# Shaping a Minibinder to the Surface of C11orf68

The surface covered by this binder on human UPF0696 protein C11orf68 was built from helices and neighbouring loops, with methionines, alanines and aromatic rings set among polar and charged side chains. Every structure and binding effect described here was computed rather than measured.

Target sequence: EDGFTAEHLAAEAMAADMDPWLVFDARTTPATELDAWLAKYPPSQVTRYGDPGSPNSEPVGWIAVYGQGYSPNSGDVQGLQAAWEALQTSGRPITPGTLRQLAITHHVLSGKWLMHLAPGFKLDHAWAGIARAVVEGQLQVAKVSPRAKEGGRQVICVYTDDFTDRLGVLEADSAIRAAGIKCLLTYKPDVYTYLGIYRANRWHLCPTLYESRFQLGGSARGSRVLDRANNVELT

Starting binder, 92 residues: SVTIRVEIRKGDRTYRFYWVVDSPEELRRFIEWILEWLRYLGVDEVTVEVKADSPEEAREIAEILRELFKELGFKDVTIRVEGDKVEVTGTL

Co-folded model of the target and the binder:
Amino acid sequence: EDGFTAEHLAAEAMAADMDPWLVFDARTTPATELDAWLAKYPPSQVTRYGDPGSPNSEPVGWIAVYGQGYSPNSGDVQGLQAAWEALQTSGRPITPGTLRQLAITHHVLSGKWLMHLAPGFKLDHAWAGIARAVVEGQLQVAKVSPRAKEGGRQVICVYTDDFTDRLGVLEADSAIRAAGIKCLLTYKPDVYTYLGIYRANRWHLCPTLYESRFQLGGSARGSRVLDRANNVELT
Amino acid sequence: SVTIRVEIRKGDRTYRFYWVVDSPEELRRFIEWILEWLRYLGVDEVTVEVKADSPEEAREIAEILRELFKELGFKDVTIRVEGDKVEVTGTL
Repeated sequence: EDGFTAEHLAAEAMAADMDPWLVFDARTTPATELDAWLAKYPPSQVTRYGDPGSPNSEPVGWIAVYGQGYSPNSGDVQGLQAAWEALQTSGRPITPGTLRQLAITHHVLSGKWLMHLAPGFKLDHAWAGIARAVVEGQLQVAKVSPRAKEGGRQVICVYTDDFTDRLGVLEADSAIRAAGIKCLLTYKPDVYTYLGIYRANRWHLCPTLYESRFQLGGSARGSRVLDRANNVELT
Repeated sequence: SVTIRVEIRKGDRTYRFYWVVDSPEELRRFIEWILEWLRYLGVDEVTVEVKADSPEEAREIAEILRELFKELGFKDVTIRVEGDKVEVTGTL
């Protein structure tokens, strides 16, 4: 381990942002076209750089589905970063509460549930379920990484509008489980990404706020959700 | 710790990335890697802004960045050092 593994992964993900995306946008595309689009572009077959025999001839950074209510709004990221710099030089303690308040003040409230799956039917089936949930309005926005040449696990990101709205985050978890997804989910607020906090750090901040584990026969939501910051089970 | 902002222009798009590393030595390794990666991706312009812990560290970092942009073949390199901040811009 070279001490930058998380930063390298973040840089690779950001580089993917610079390449074209394959997008199904429910705001401009009829829902009846979704199944054909999913069959044409299964994430296990869409290649990062347009390999021979894949459905794409050009690089693809991300495959995404935008719901009817999708409104791109990152908030005041520049103001957030400036306030973070000032805080670091102020001598005041930096805590998870500090970051929460910065995020609220600057309206950088989005976050995402993450799941990691190997290429193949299980990934494509999970993605199709998520994509349908987005188009049907149970989820707002999701994306999935394309297949890398090395064949490693791919990631599905399911976005929520406000990480401070615990009920909204838990409702998204429930919608993911209703789509038949049984793997481990982790939830990360975007504020940590915008401040470059990806892993262990000198402030002991944890970018993973929640973990969700599938639970057959669970009482309320079909999953058990752990609050990582307070080490408290929410369900 | 050292705060790094990288602004990248590719075509009509601009991308902004933000990192924190623990030392100038870690900064050098990370920036070398990211600049090599961006050259491979064929970006048009890269601006690296670093906020150091002191003006002395900022000057050290400025020299590190100057060497890296030169070694990696960036053109039209401009460097600004103001207090504890360094900004380097280069094109490919």

Each variant was made from, and compared with, the best design so far, called the working design.

## The binder's helix

T3L+W33L, on the binder's first strand and helix respectively, was predicted to be beneficial and became the working design. The starting binder could not be placed reliably on the target. In the variant, L3 lay against target E85, and L33 against target E7 and H8. Leucine may have fitted where the bulkier tryptophan could not, but the two mutations came together, so neither could be credited alone.

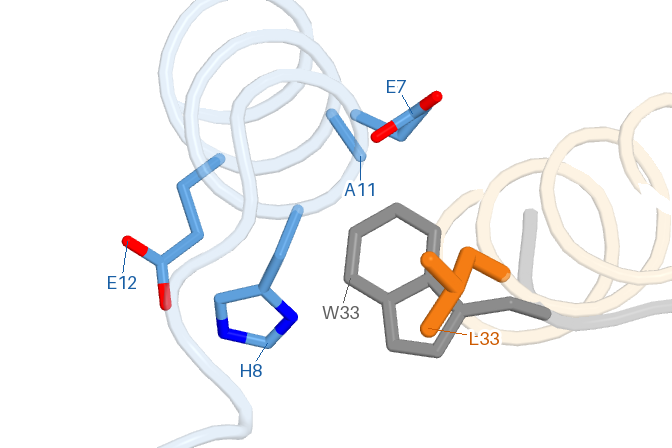
W33L beside target E7, H8, A11 and E12, with the old side chain gray, the new one orange and target residues blue. Dashes in these pictures mark polar contacts in a single prediction; some don't hold up in repeat predictions, and the text doesn't count them.

F30R, also on the helix, was predicted to be neutral and was not kept. F30 had only grazed target E7, whereas R30 brushed target G217, S219, A220, R221 and G222. The binder had adopted a different pose, so this did not show that arginine suited the original site.

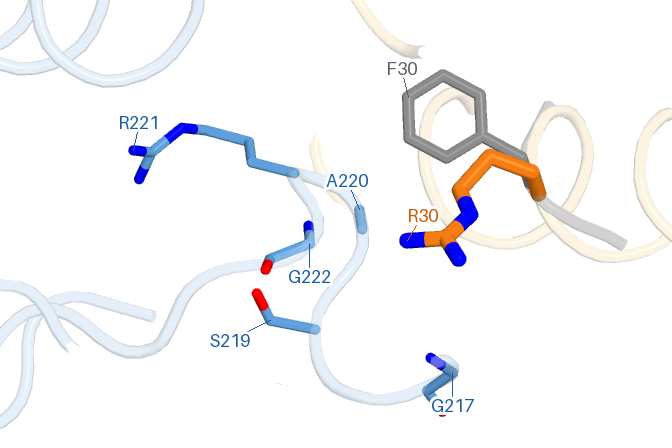
F30R near target G217, S219, A220, R221 and G222, with the old binder laid onto the new pose.

## The strands and the target helix bearing E85

L3R was expected to enhance affinity greatly and was carried forward. Like leucine, arginine rested against target E85. Elsewhere, binder R5 gained a hydrogen bond to target Q81, W19 shifted from target A10 to M14, and V21 met target Y198, while S1 and V20 lost their packing against target R202 and W203. A positive charge near glutamate may have helped, but no salt bridge appeared, and the benefit may instead have come from this wider resettling.

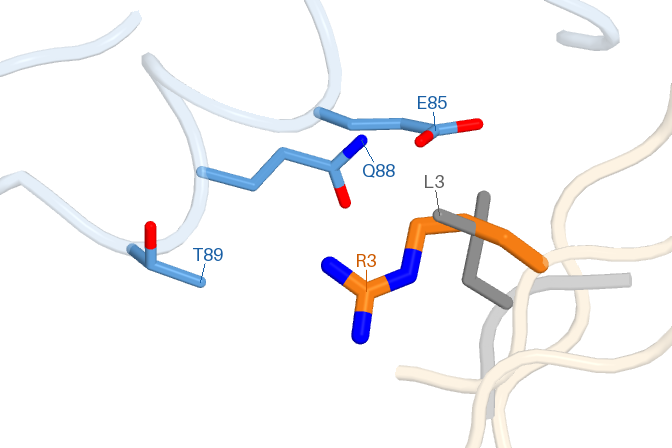
L3R beside target E85, Q88 and T89.

R3T+K10L, both on the first strand, was predicted to be strongly deleterious. T3 left target E85 and scarcely reached Q88, while L10 added only a glancing contact with target M18. Binder V20 lost its backbone hydrogen bond with target G196, and both V21 and E26 lost contact with target Y198. Backbone hydrogen bonds help align a strand, so the binder was probably less well seated.

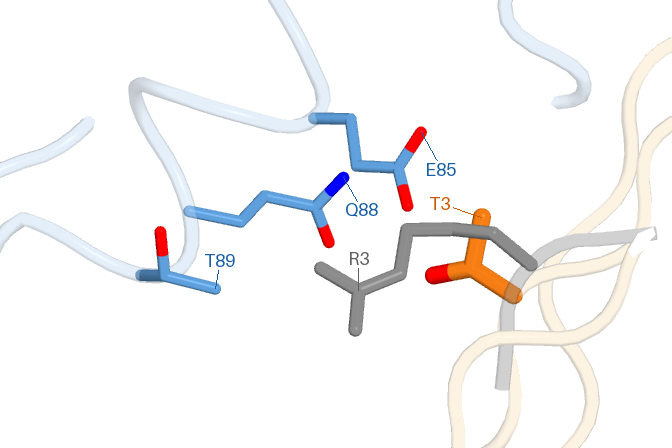
R3T beside target E85, Q88 and T89.

A large reduction in affinity was also expected for R3T+T14R. Position 14, on the second strand, had no lasting target contact before or after. T3 again only skimmed target Q88, and although L33 gained target A11, the links from R5 to target Q81 and from V21 and E26 to target Y198 disappeared. These two variants cast suspicion on R3T without isolating it.

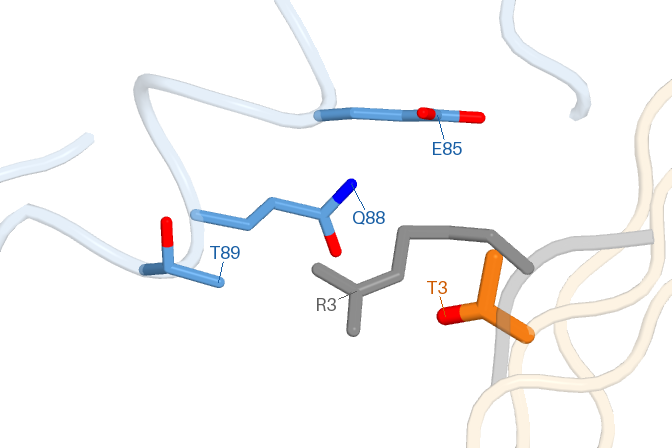
R3T with target E85, Q88 and T89 nearby.

R3T+K51W was predicted to be deleterious, so the working design kept R3. On the third strand, W51 leaned against target E85 and Q88 where lysine had made no stable contact, and T3 hydrogen-bonded to target W84 and Q88. Binder Y18 gained a backbone hydrogen bond with target G196 but left W84, and R5 lost target Q81. The new contacts apparently did not repay those given up.

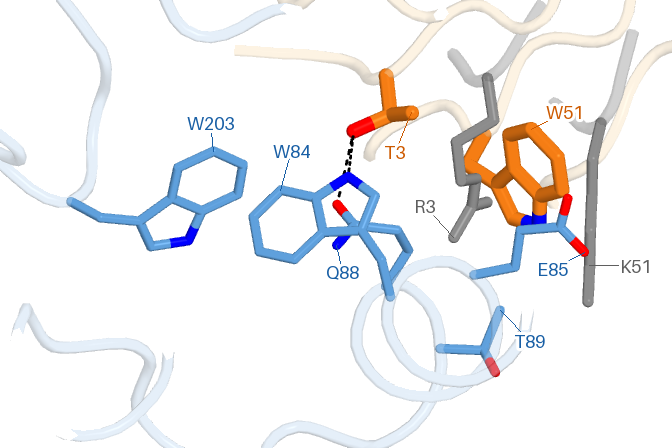
R3T+K51W among target W84, E85, Q88, T89 and W203.

R3V was expected to enhance affinity, and valine entered the working design. It still packed against target E85, although R5 lost its hydrogen bond to target Q81. Position 3 therefore did not need a positive charge. The contacts did not explain the gain, though valine's branched side chain is generally well suited to strands.

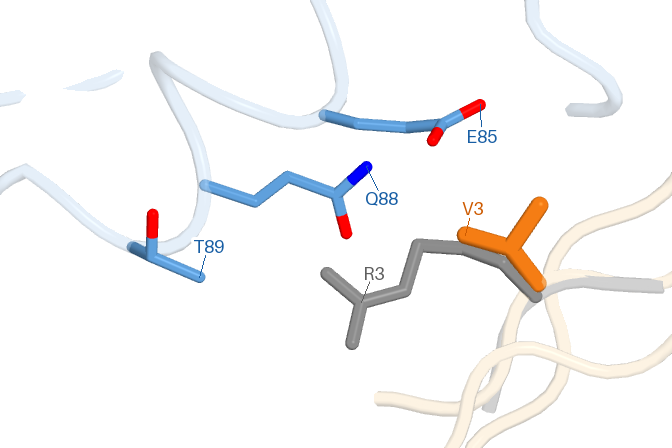
R3V beside target E85, Q88 and T89.

S1D+V3T was expected to reduce affinity and was dropped. At the binder's amino terminus, aspartate exchanged serine's hydrogen bond to target Q88 for a salt bridge with R202 and packing against R202 and W203. T3 stayed on target E85, but V21 lost target Y198. An exposed salt bridge competes with water and may have been too little compensation.

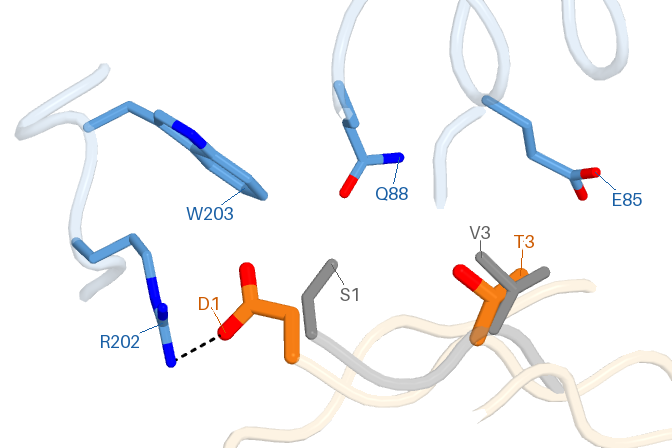
S1D+V3T near target E85, Q88, R202 and W203.

The prediction for V3T+V20L was neutral, leaving the working design unchanged. On the second strand, L20 preserved the backbone bond with target G196, and its longer side chain reached target W203. T3 drew back to the fringe of target E85 and Q88, R5 regained target Q81, and S1 lost target Q88. These changes may have cancelled out.

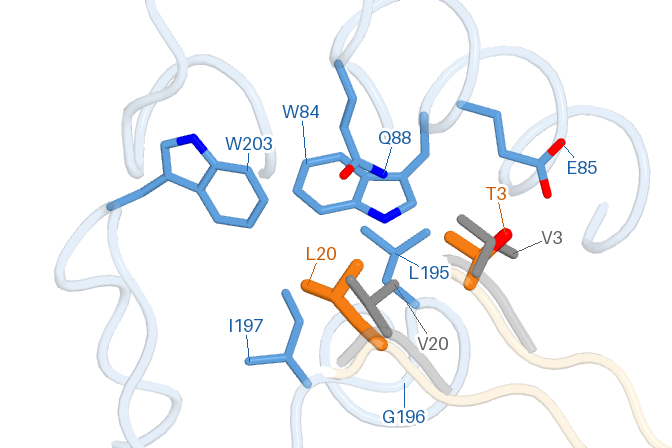
V3T+V20L with target residues including E85, Q88, G196 and W203.

V3T+K51R was likewise predicted to be neutral and was set aside. Binder K51 already formed a salt bridge with target E85, so arginine, which kept the bridge and added packing, probably offered little new. T3 made only faint contact. S1 and V20 gained packing in the target loop bearing W203, while V21 lost target Y198.

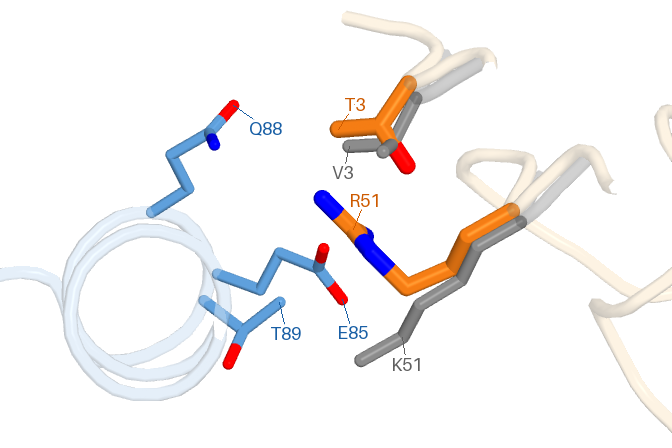
V3T+K51R beside target E85, Q88 and T89.

No appreciable change in affinity was expected from V3T+D53R, which was not retained. Binder loop position 53 had no steady partner on the target with either charge, and T3 remained against target E85. Among other shifts, the hydrogen bond to target Y198 passed from binder E26 to W19.

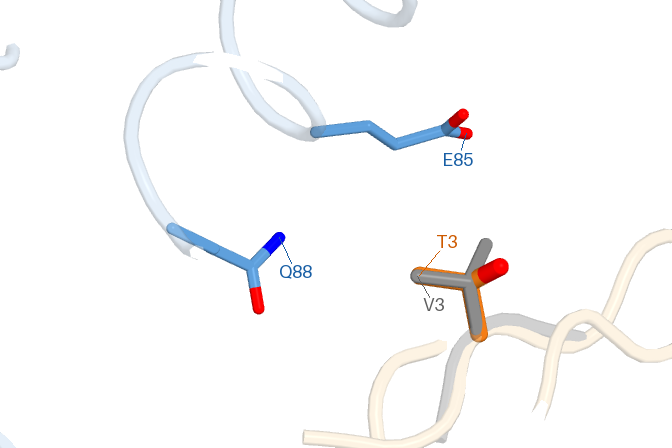
V3T beside target E85 and Q88.

V3T+E7R, too, was predicted to be neutral, and the working design stood. Neither glutamate nor arginine at binder position 7, on the first strand, engaged the target. T3 lightly touched target E85 and Q88, while S1 and V20 gained target W203. The neutral variants suggested that threonine could replace the similarly shaped valine, which left the earlier R3T losses without a simple explanation.

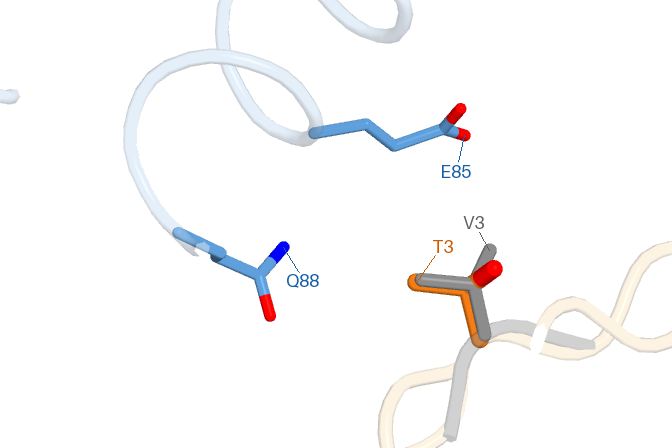
V3T with target E85 and Q88 nearby.

## The loop and helix facing the target's amino terminus

V3T+R16Y+D22E+E26L was predicted to be beneficial and became the working design. On the binder's helix, E26 had hydrogen-bonded to target Y198 and formed a salt bridge with R199, but it also sat near the like charge of target E7. L26 instead lay against the ring of target F4. In the preceding binder loop, D22E gave up another salt bridge with target R199 to rest on N201 and R202 and hydrogen-bond to the R202 backbone.

T3 made little contact, and position 16 made none that lasted. R5 regained target Q81, while R29 lost a salt bridge with target E7, and V21 and I34 lost target Y198 and A11. Trading charge repulsion for hydrophobic contact was a plausible source of the benefit, but no single mutation could be credited.

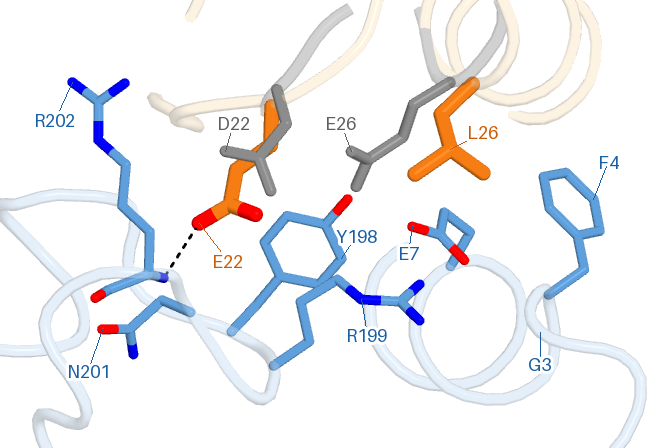
D22E+E26L with target residues including F4, E7, Y198, R199, N201 and R202.

L33D+Y40R, both on the helix, was expected to reduce affinity sharply and was rejected. L33 had nestled among target F4, E7, H8 and A11, whereas D33 made only a hydrogen bond to H8. Y40 had grazed target Y49, and R40 formed a salt bridge with target D19 but approached the like charge of R48. Binder F17 and Y18 lost target D17 and E85, while Y16 and Y18 picked up target Q78 and Q88. Placing a carboxylate in a snug site beside a target glutamate was probably costly, although R40 may have contributed.

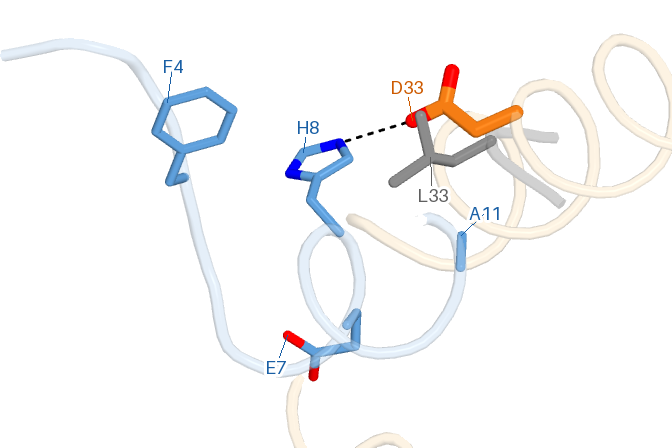
L33D beside target F4, E7, H8 and A11.

## The whole interface

The best design came from V3T+R16Y+D22E+E26L. With position 3 back to threonine, it differed from the start by R16Y+D22E+E26L+W33L. Its interface was modelled with confidence, and its affinity was expected to be greatly enhanced over the start.

Final binder: SVTIRVEIRKGDRTYYFYWVVESPELLRRFIELILEWLRYLGVDEVTVEVKADSPEEAREIAEILRELFKELGFKDVTIRVEGDKVEVTGTL

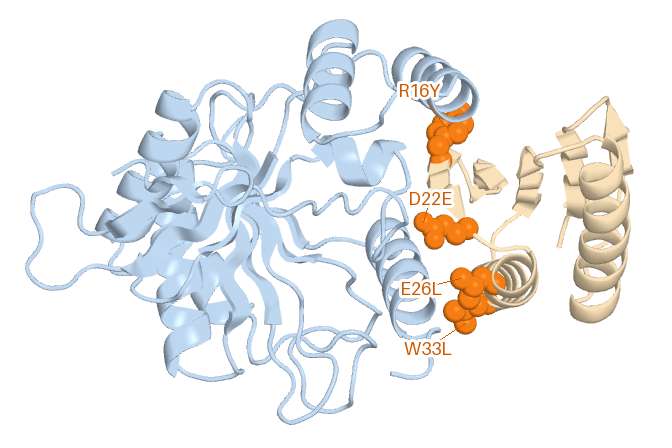
The final complex, with the target pale blue, the binder pale orange and side chains that differ from the start as orange spheres.

The predictions favored a largely hydrophobic helix face against the target's amino-terminal region. Binder L26, R29 and L33 covered target F4, F30 met target E7, A10 and Y198, and W37 lay over target A11, E12 and A15. Target M14 and M18 took aliphatic and aromatic partners: I34, L38 and L41 from the helix, and I8, Y15, F17 and W19 from the strands.

Along the sheet, the predictions favored an aromatic Y18 against target Q81, W84, E85 and L195, a basic R5 paired with target Q81 and E85, and valine or leucine at position 20 with its backbone bonded to target G196. In the adjoining loop, E22 reached the backbone of target R202. Position 3 accepted a small branched side chain, and variants adding arginine away from the interface brought no predicted gain. The features to avoid, by inference, were acidic side chains near target E7, especially at binder position 33, and new salt bridges bought at the cost of established packing.